# Substitutions in a minibinder against a HEPN domain-containing protein

The target was a HEPN domain-containing protein.

Target sequence: MRLEFMEKKSRFDEFEQEYRDSKAYLRRSRQFQAEGQDHNVVFNVASLALERYLVALCYLYDMEPYNHNYTCLMDTVEMFMDVPEELNKEIRSLDEIFGICSIDDYYHGEPELSDANRILSMCDAVEGLFDQEKISSIRKSLKIMESEL

Starting binder sequence: MKLSRSEMRKIIKALADYHIEETGHPPTFNYSFFNDENLKNLSDDQVYELFLDLADSILKQVRDFKRR

Predicted structure:
């Protein structure tokens, strides 16, 4: 049905945009690191990448996270997949750096150089969670539905 | 007409404050990192592109929170 196609396509388009944006942010953060830019720049751009990766992952499974802090994002991801324990713990710990605990105290410190390297590694690990067969299957299904309109 | 780095910093702070007011949480970056010292080795074009990325991220996070 035309309505089903439009809804499924709209959801997949949102996923593709977030997935594309996450890769672009990660590439840019790595470029900044290669240029010798301050690790605060590297870390905070990689944080945008990681947030977008996790949102994209949620959209791929038709889930909407309540909020974009890392604890809420990982709570949502756990609803549809088993995340390696160490990766899950590492991602959730990022909320401590940003001070996302309360409105009265949202700064707990600045990232160290090691934090920039850790978050870049987390981005790589999360990229590895994406099921390329699932992505390909959805794309093929949408092409078939579009041809039958 | 391009925004100065000082103007961009003021806007990012205002957007972060807006995000906190609307969602109860800061955005997924520390807005204070956007300062002259941290960005001293970025070109003006790089800083502007980063500014747009940060603004877009904040607005998307608030939009997603409100869709609920």
């Amino acid at each position: 049905m035309r309505l089903e196609f439009m809804e499924k396509k709209s959801r997949f388009d949102e996923f593709e945009q977030e997935y594309r944006d996450s890769k672009a942010y990660l590439r840019r953060s790595r470029q900044f690191q290669a240029e010798g830019q301050d690790h605060n720049v590297v870390f905070n751009v990689a944080s945008l990448a990681l947030e977008r990766y996790l949102v994209a992952l949620c959209y791929l499974y038709d889930m909407e996270p309540y909020n974009h802090n890392y604890t809420c994002l990982m709570d949502t991801v756990e609803m549809f997949m088993d995340v390696p324990e160490e990766l899950n713990k590492e991602i959730r710990s990022l909320d401590e750096i940003f001070g996302i605990c309360s409105i009265d105290d949202y700064y707990h410190g600045e990232p160290e150089l090691s934090d920039a390297n850790r978050i870049l590694s987390m981005c790589d690990a999360v990229e590895g969670l994406f099921d390329q067969e699932k992505i390909s299957s959805i794309r093929k299904s949408l092409k078939i539905m579009e041809s039958e309109l | 007409m391009k925004l100065s780095r000082s103007e961009m910093r003021k806007i990012i702070k205002a957007l972060a404050d807006y995000h906190i007011e609307e969602t109860g949480h800061p955005p997924t970056f520390n807005y204070s990192f956007f300062n002259d010292e941290n960005l001293k080795n970025l070109s003006d074009d790089q800083v502007y592109e980063l500014f747009l990325d940060l603004a877009d991220s904040i607005l998307k996070q608030v939009r997603d929170f409100k869709r609920r």

All structures and binding outcomes described here were predicted by computation, not measured.

## N38K and N41V

Binder loop residue N38 lay against target N40, and N41 made a backbone hydrogen bond to target Q37. With N38K and N41V, predicted affinity fell sharply from that of the starting design. No reliable pose emerged, leaving the role of each substitution unresolved.

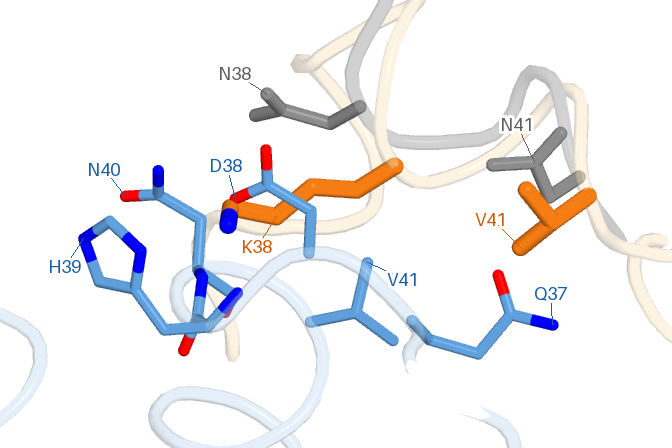
N38K and N41V overlaid on the earlier pose, with old side chains gray, new ones orange and target Q37 through V41 blue. Only one of the repeated predictions is pictured each time, with dashes for its possible hydrogen bonds; the description keeps to bonds found in a majority of the models.

## K60Q and R68L

Binder K60 formed salt bridges with target E18 and D21 near the like-charged R52, while binder R68 touched target Y66. K60Q with R68L left the ranking essentially unchanged. Q60 hydrogen-bonded to target R52 and L68 still touched Y66, so relief of repulsion may have offset the lost salt bridges.

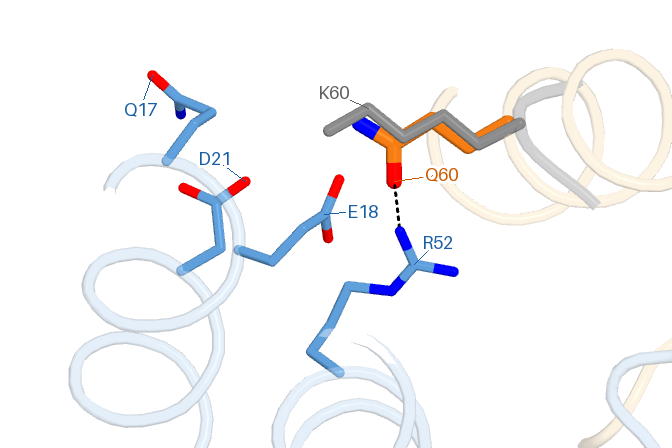
K60Q with target Q17, E18, D21 and R52.

## D64E

D64, in the binder's second helix, hydrogen-bonded to target Y59 and H68. D64E was predicted to improve binding and was carried forward. The longer side chain kept the H68 bond and reached target R52, forming a salt bridge that probably outweighed its proximity to target E18 and E51.

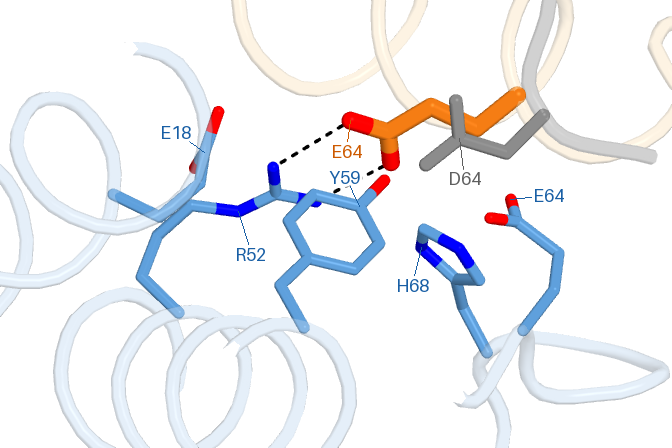
Binder D64E with target E18, R52, Y59 and H68.

## Q61R

Binder Q61, one helical turn away, rested against target E51 and H68. Q61R ranked level with the best design so far and was not kept. Arginine hydrogen-bonded to H68 but lost the E51 contact, apparently an even exchange.

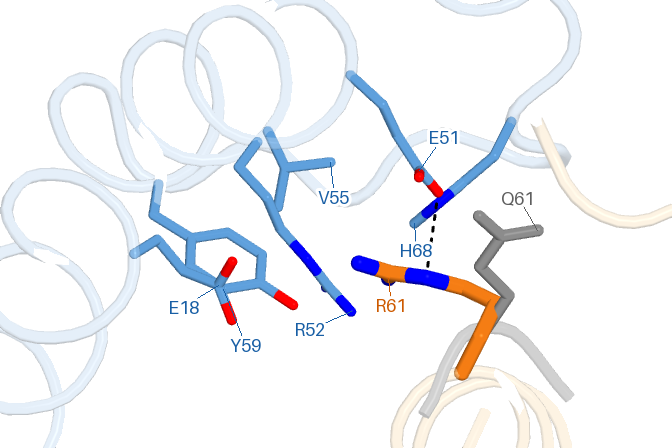
Q61R with target E51, R52 and H68.

## L39Y, L42A and D53P

Binder L39 grazed target V41, L42 contacted target F32 and Q37, and D53 touched target Y25 while pairing with R28. Together, L39Y, L42A and D53P were computed to be highly unfavorable. The binder could not be placed reliably. Proline may have disrupted the second helix, and alanine may have removed useful nonpolar surface.

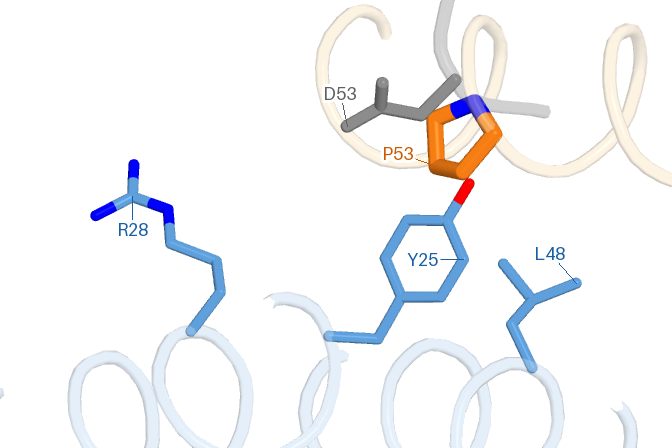
D53P with target Y25, R28 and L48.

## L54D

L54, in the binder's second helix, made only marginal contact with target L48. L54D ranked far worse, and no dependable complex was obtained. Losing so light a contact hardly explains this; the leucine may instead support the binder's fold, in surroundings unsuited to a charge.

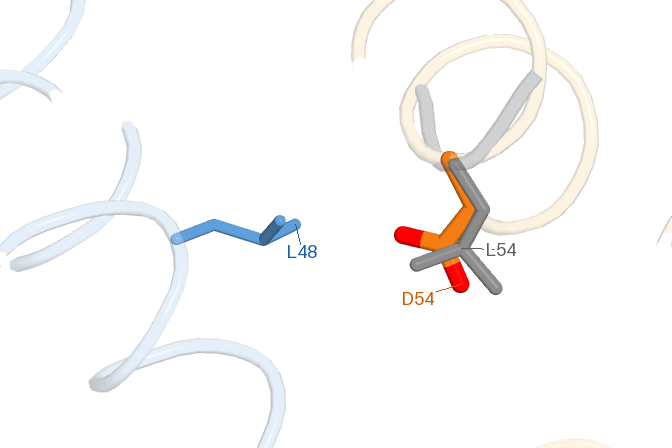
L54D overlaid on the earlier pose beside target L48.

## F29R and L39N

Binder loop residue F29 sat against target N44 and L48, while L39 brushed target V41. F29R with L39N was predicted to impair binding severely. The pose became uncertain, plausibly because a charged side chain had replaced a well-packed aromatic ring, although L39N could have contributed.

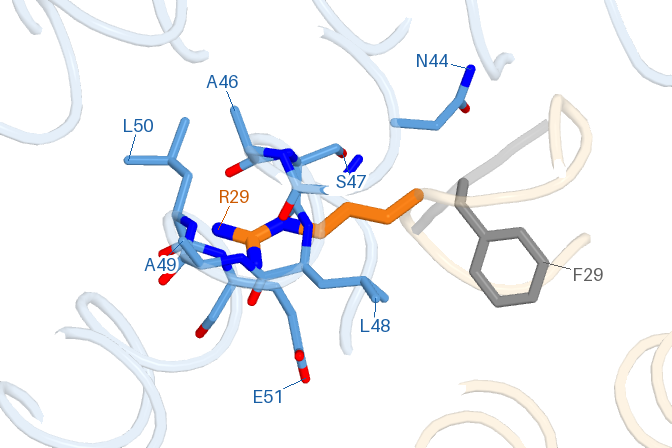
F29R overlaid on the earlier pose beside target N44 through E51.

## H25E

Binder loop residue H25 contacted target N67 and N69. Predicted affinity held steady with H25E, which was not adopted. Glutamate retained only the N67 contact, and gains and losses elsewhere appeared to balance.

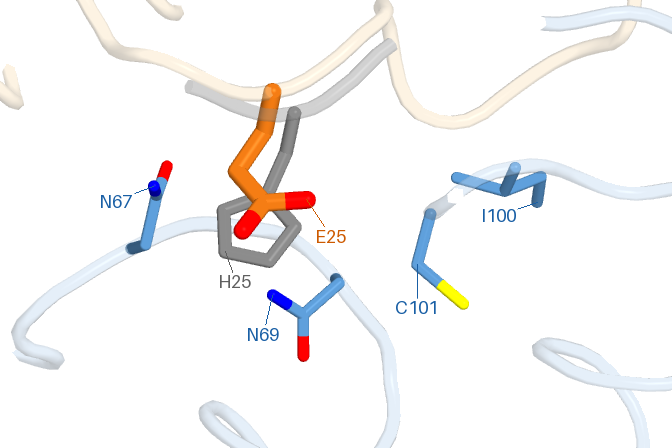
H25E with target N67, N69 and I100.

## H25E and S43T

This variant again replaced binder H25, beside target N67 and N69, and added S43T at a loop position lacking persistent target contact. It ranked about the same as the best design so far. E25 now hydrogen-bonded to both asparagines without evident benefit, and T43 remained unengaged.

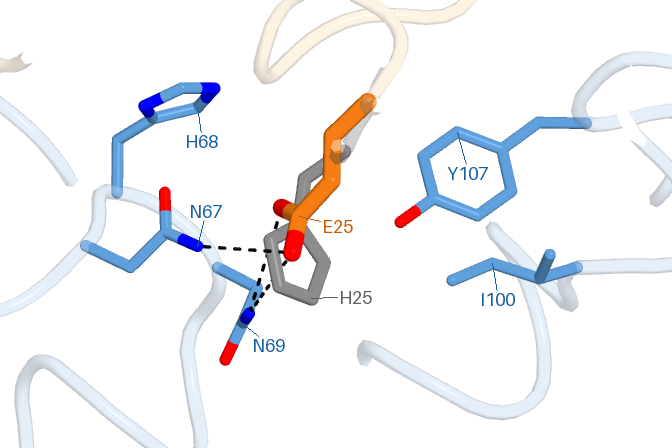
H25E with target N67, H68 and N69.

## T28S and L54Y

Binder loop residue T28 made a backbone hydrogen bond to target S47 and touched E51 and Y70; binder L54 skimmed target L48. T28S with L54Y ranked much worse. S28 contacted only target H68, while Y54 met target L48 and bonded to the N44 backbone. Binder F29 lost its N44 contact, suggesting that tyrosine's bulk, the missing threonine methyl or both had shifted the loop.

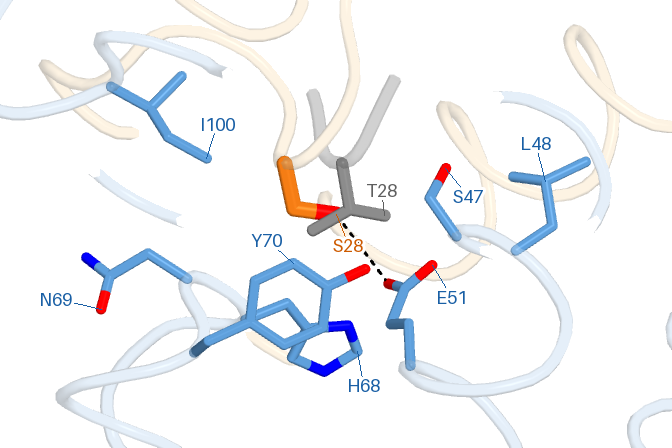
T28S with target S47, E51, H68 and Y70.

## F29N, D53K and F65V

Binder F29 contacted target N44 and L48, D53 engaged target Y25 and R28, and F65 touched target N67. Predicted affinity fell steeply with F29N, D53K and F65V, and no trustworthy pose remained. Lost aromatic packing and repulsion between lysine and target R28 were both possible causes.

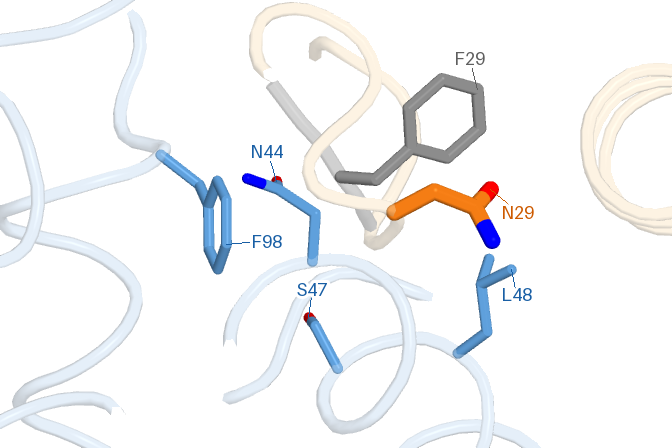
F29N overlaid on the earlier pose beside target N44, S47, L48 and F98.

## N38D and K60R

Binder N38 touched target N40, and K60 bridged target E18 and D21 alongside R52. The combination of N38D and K60R was computed to be strongly unfavorable. R60 reproduced the lysine's contacts, whereas the new aspartate, although hydrogen-bonded to N40, sat near target D38. That repulsion seemed the likelier cause; the backbone bond from binder T28 to target S47 also disappeared.

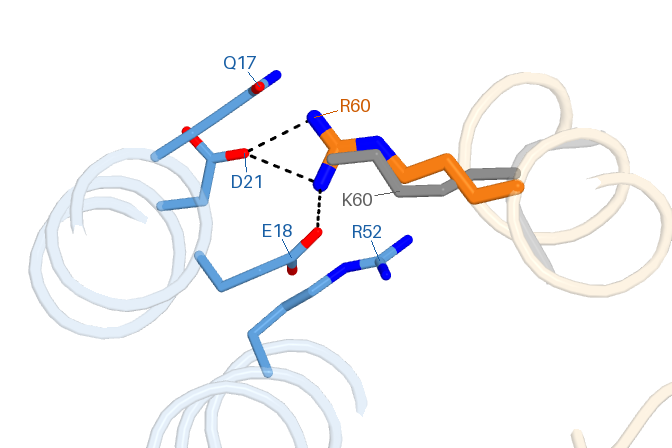
K60R with target Q17, E18, D21 and R52.

## L42M, D53I and Q61R

Binder L42 lay against target F32 and Q37, D53 against target Y25 and R28, and Q61 against target E51 and H68. With L42M, D53I and Q61R, predicted affinity rose, and all three joined D64E in the best design so far.

M42 additionally reached target V41, I53 kept target Y25 while giving up the salt bridge, and R61 bonded to the target Y66 backbone. Because Q61R alone had been neutral, better nonpolar packing at 42 or 53 may have helped, but neither substitution was isolated.

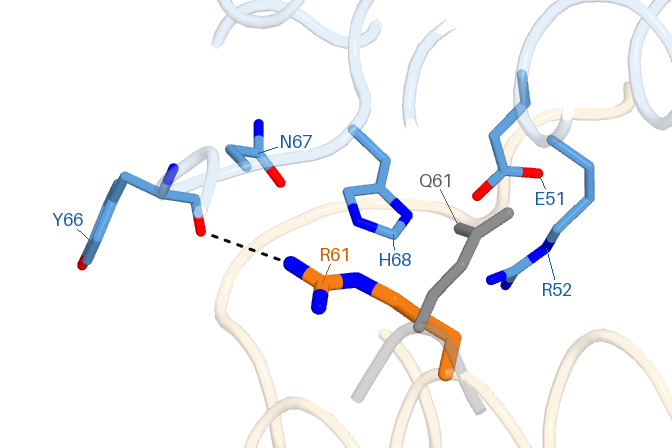
Q61R with target E51, Y66 and H68.

## F33W

Binder loop residue F33 nestled against target N40, V41 and N44. F33W ranked worse. Tryptophan gained a hydrogen bond to N44 but lost N40, and binder T28 lost its bonds to target S47 and E51. The larger ring probably displaced the loop.

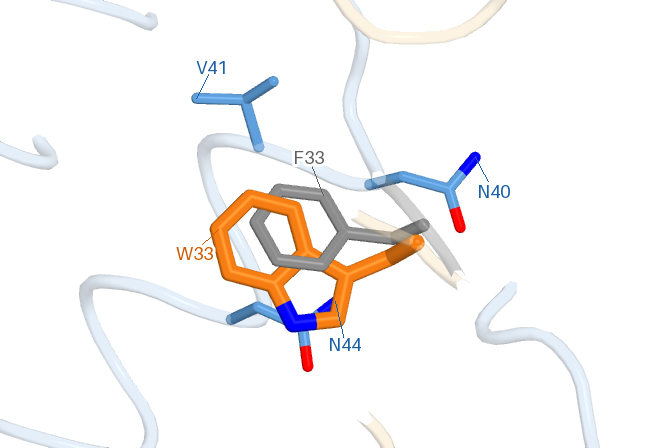
F33W with target N40, V41 and N44.

## H25E and Y31P

Binder H25 now hydrogen-bonded to target N67, and Y31, in the same loop, touched target Y106 and H108. H25E with Y31P was computed to be favorable, and both were retained.

E25 bonded to the backbones of target H68 and N69 and to the N69 side chain, while P31 made no lasting contact. H25E had been neutral in an earlier background, so proline or the intervening substitutions may have positioned the carboxylate to accept these backbone bonds.

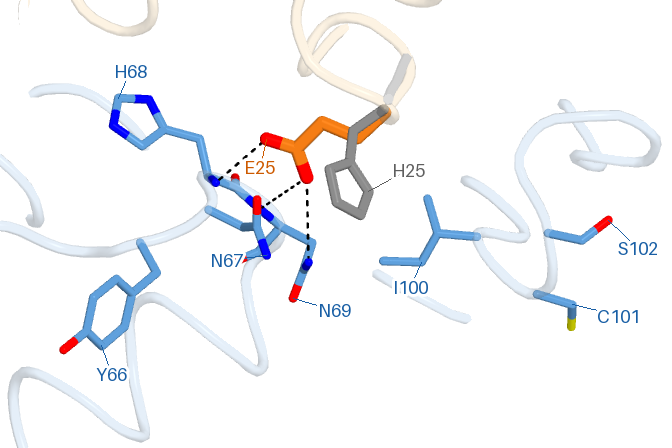
H25E with target N67, H68, N69 and I100.

## E25H, R61Q and E64D

Binder E25 bonded to target H68 and N69, R61 to target H68, and E64 to target R52. Restoring the starting residues through E25H, R61Q and E64D was predicted to impair binding. H25 bonded only to target N67, Q61 touched target E51, and D64 kept the R52 salt bridge. The lost hydrogen bonds around target H68 offered a plausible explanation, though the individual effects could not be separated.

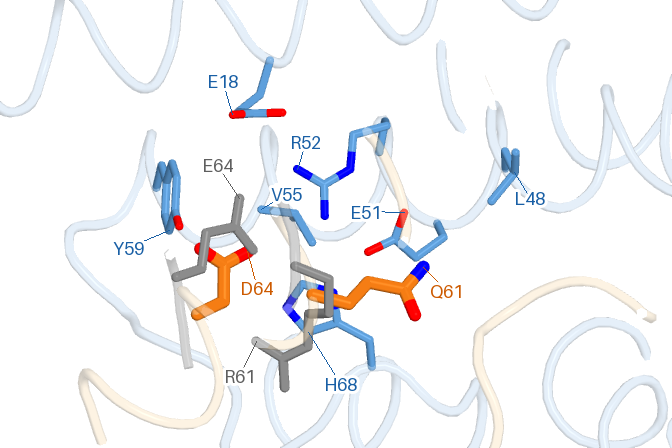
E64D and R61Q with target E51, R52, Y59 and H68.

## S57I

S57, in the binder's second helix, rested on target L48. Predicted affinity fell with S57I. Isoleucine added contact with target R52, but binder K60 lost its packing there and E25 lost its bond to the target N69 backbone. The branched side chain may have crowded a site better suited to serine.

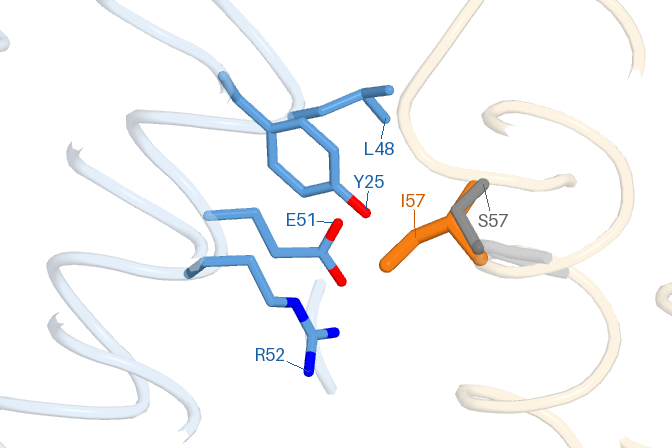
S57I with target Y25, L48, E51 and R52.

## Final design: H25E, Y31P, L42M, D53I, Q61R and D64E

The best design overall carried these six substitutions, ranked far better than the start and had a confidently predicted interface.

Final binder sequence: MKLSRSEMRKIIKALADYHIEETGEPPTFNPSFFNDENLKNMSDDQVYELFLILADSILKRVREFKRR

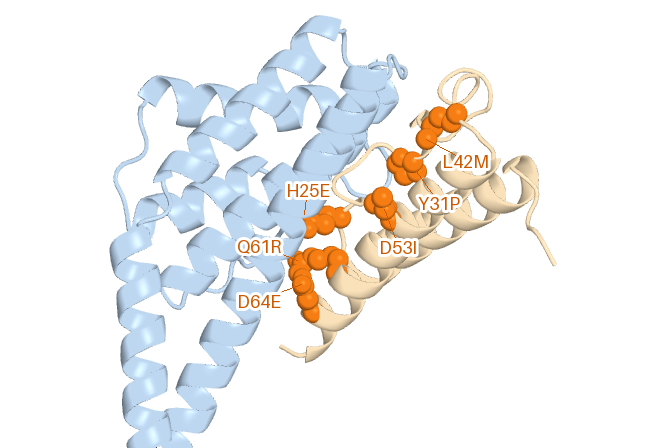
The final complex, with the target pale blue, the binder pale orange and the substituted side chains as orange spheres.

## What the predictions favored

In the binder's long loop, the predictions favored phenylalanines at 29 and 33 against the target helix spanning N40 to L48, with binder T28 and N30 making backbone hydrogen bonds to that helix. Glutamate at 25, accompanied by proline at 31, engaged the target loop from N67 to N69. A neutral asparagine at 38 suited the neighborhood of target D38, and methionine at 42 covered target F32, Q37 and V41.

Along the binder's second helix, the preferred pattern placed isoleucine at 53 against target Y25, leucine at 54 and a small residue at 57. Charges were complementary: binder E49 paired with target R28, K60 with target E18 and D21, E64 with target R52, and R67 with target E14. Binder R61 hydrogen-bonded to target H68. Only D64E was predicted to improve binding as a single substitution.

The predictions argued against a larger ring at 33, aspartate at 54 and branched bulk at 57. Less directly, since the evidence came from combined substitutions, they also disfavored polar residues at 29, charges at 38, proline or lysine at 53, and serine at 28 with tyrosine at 54.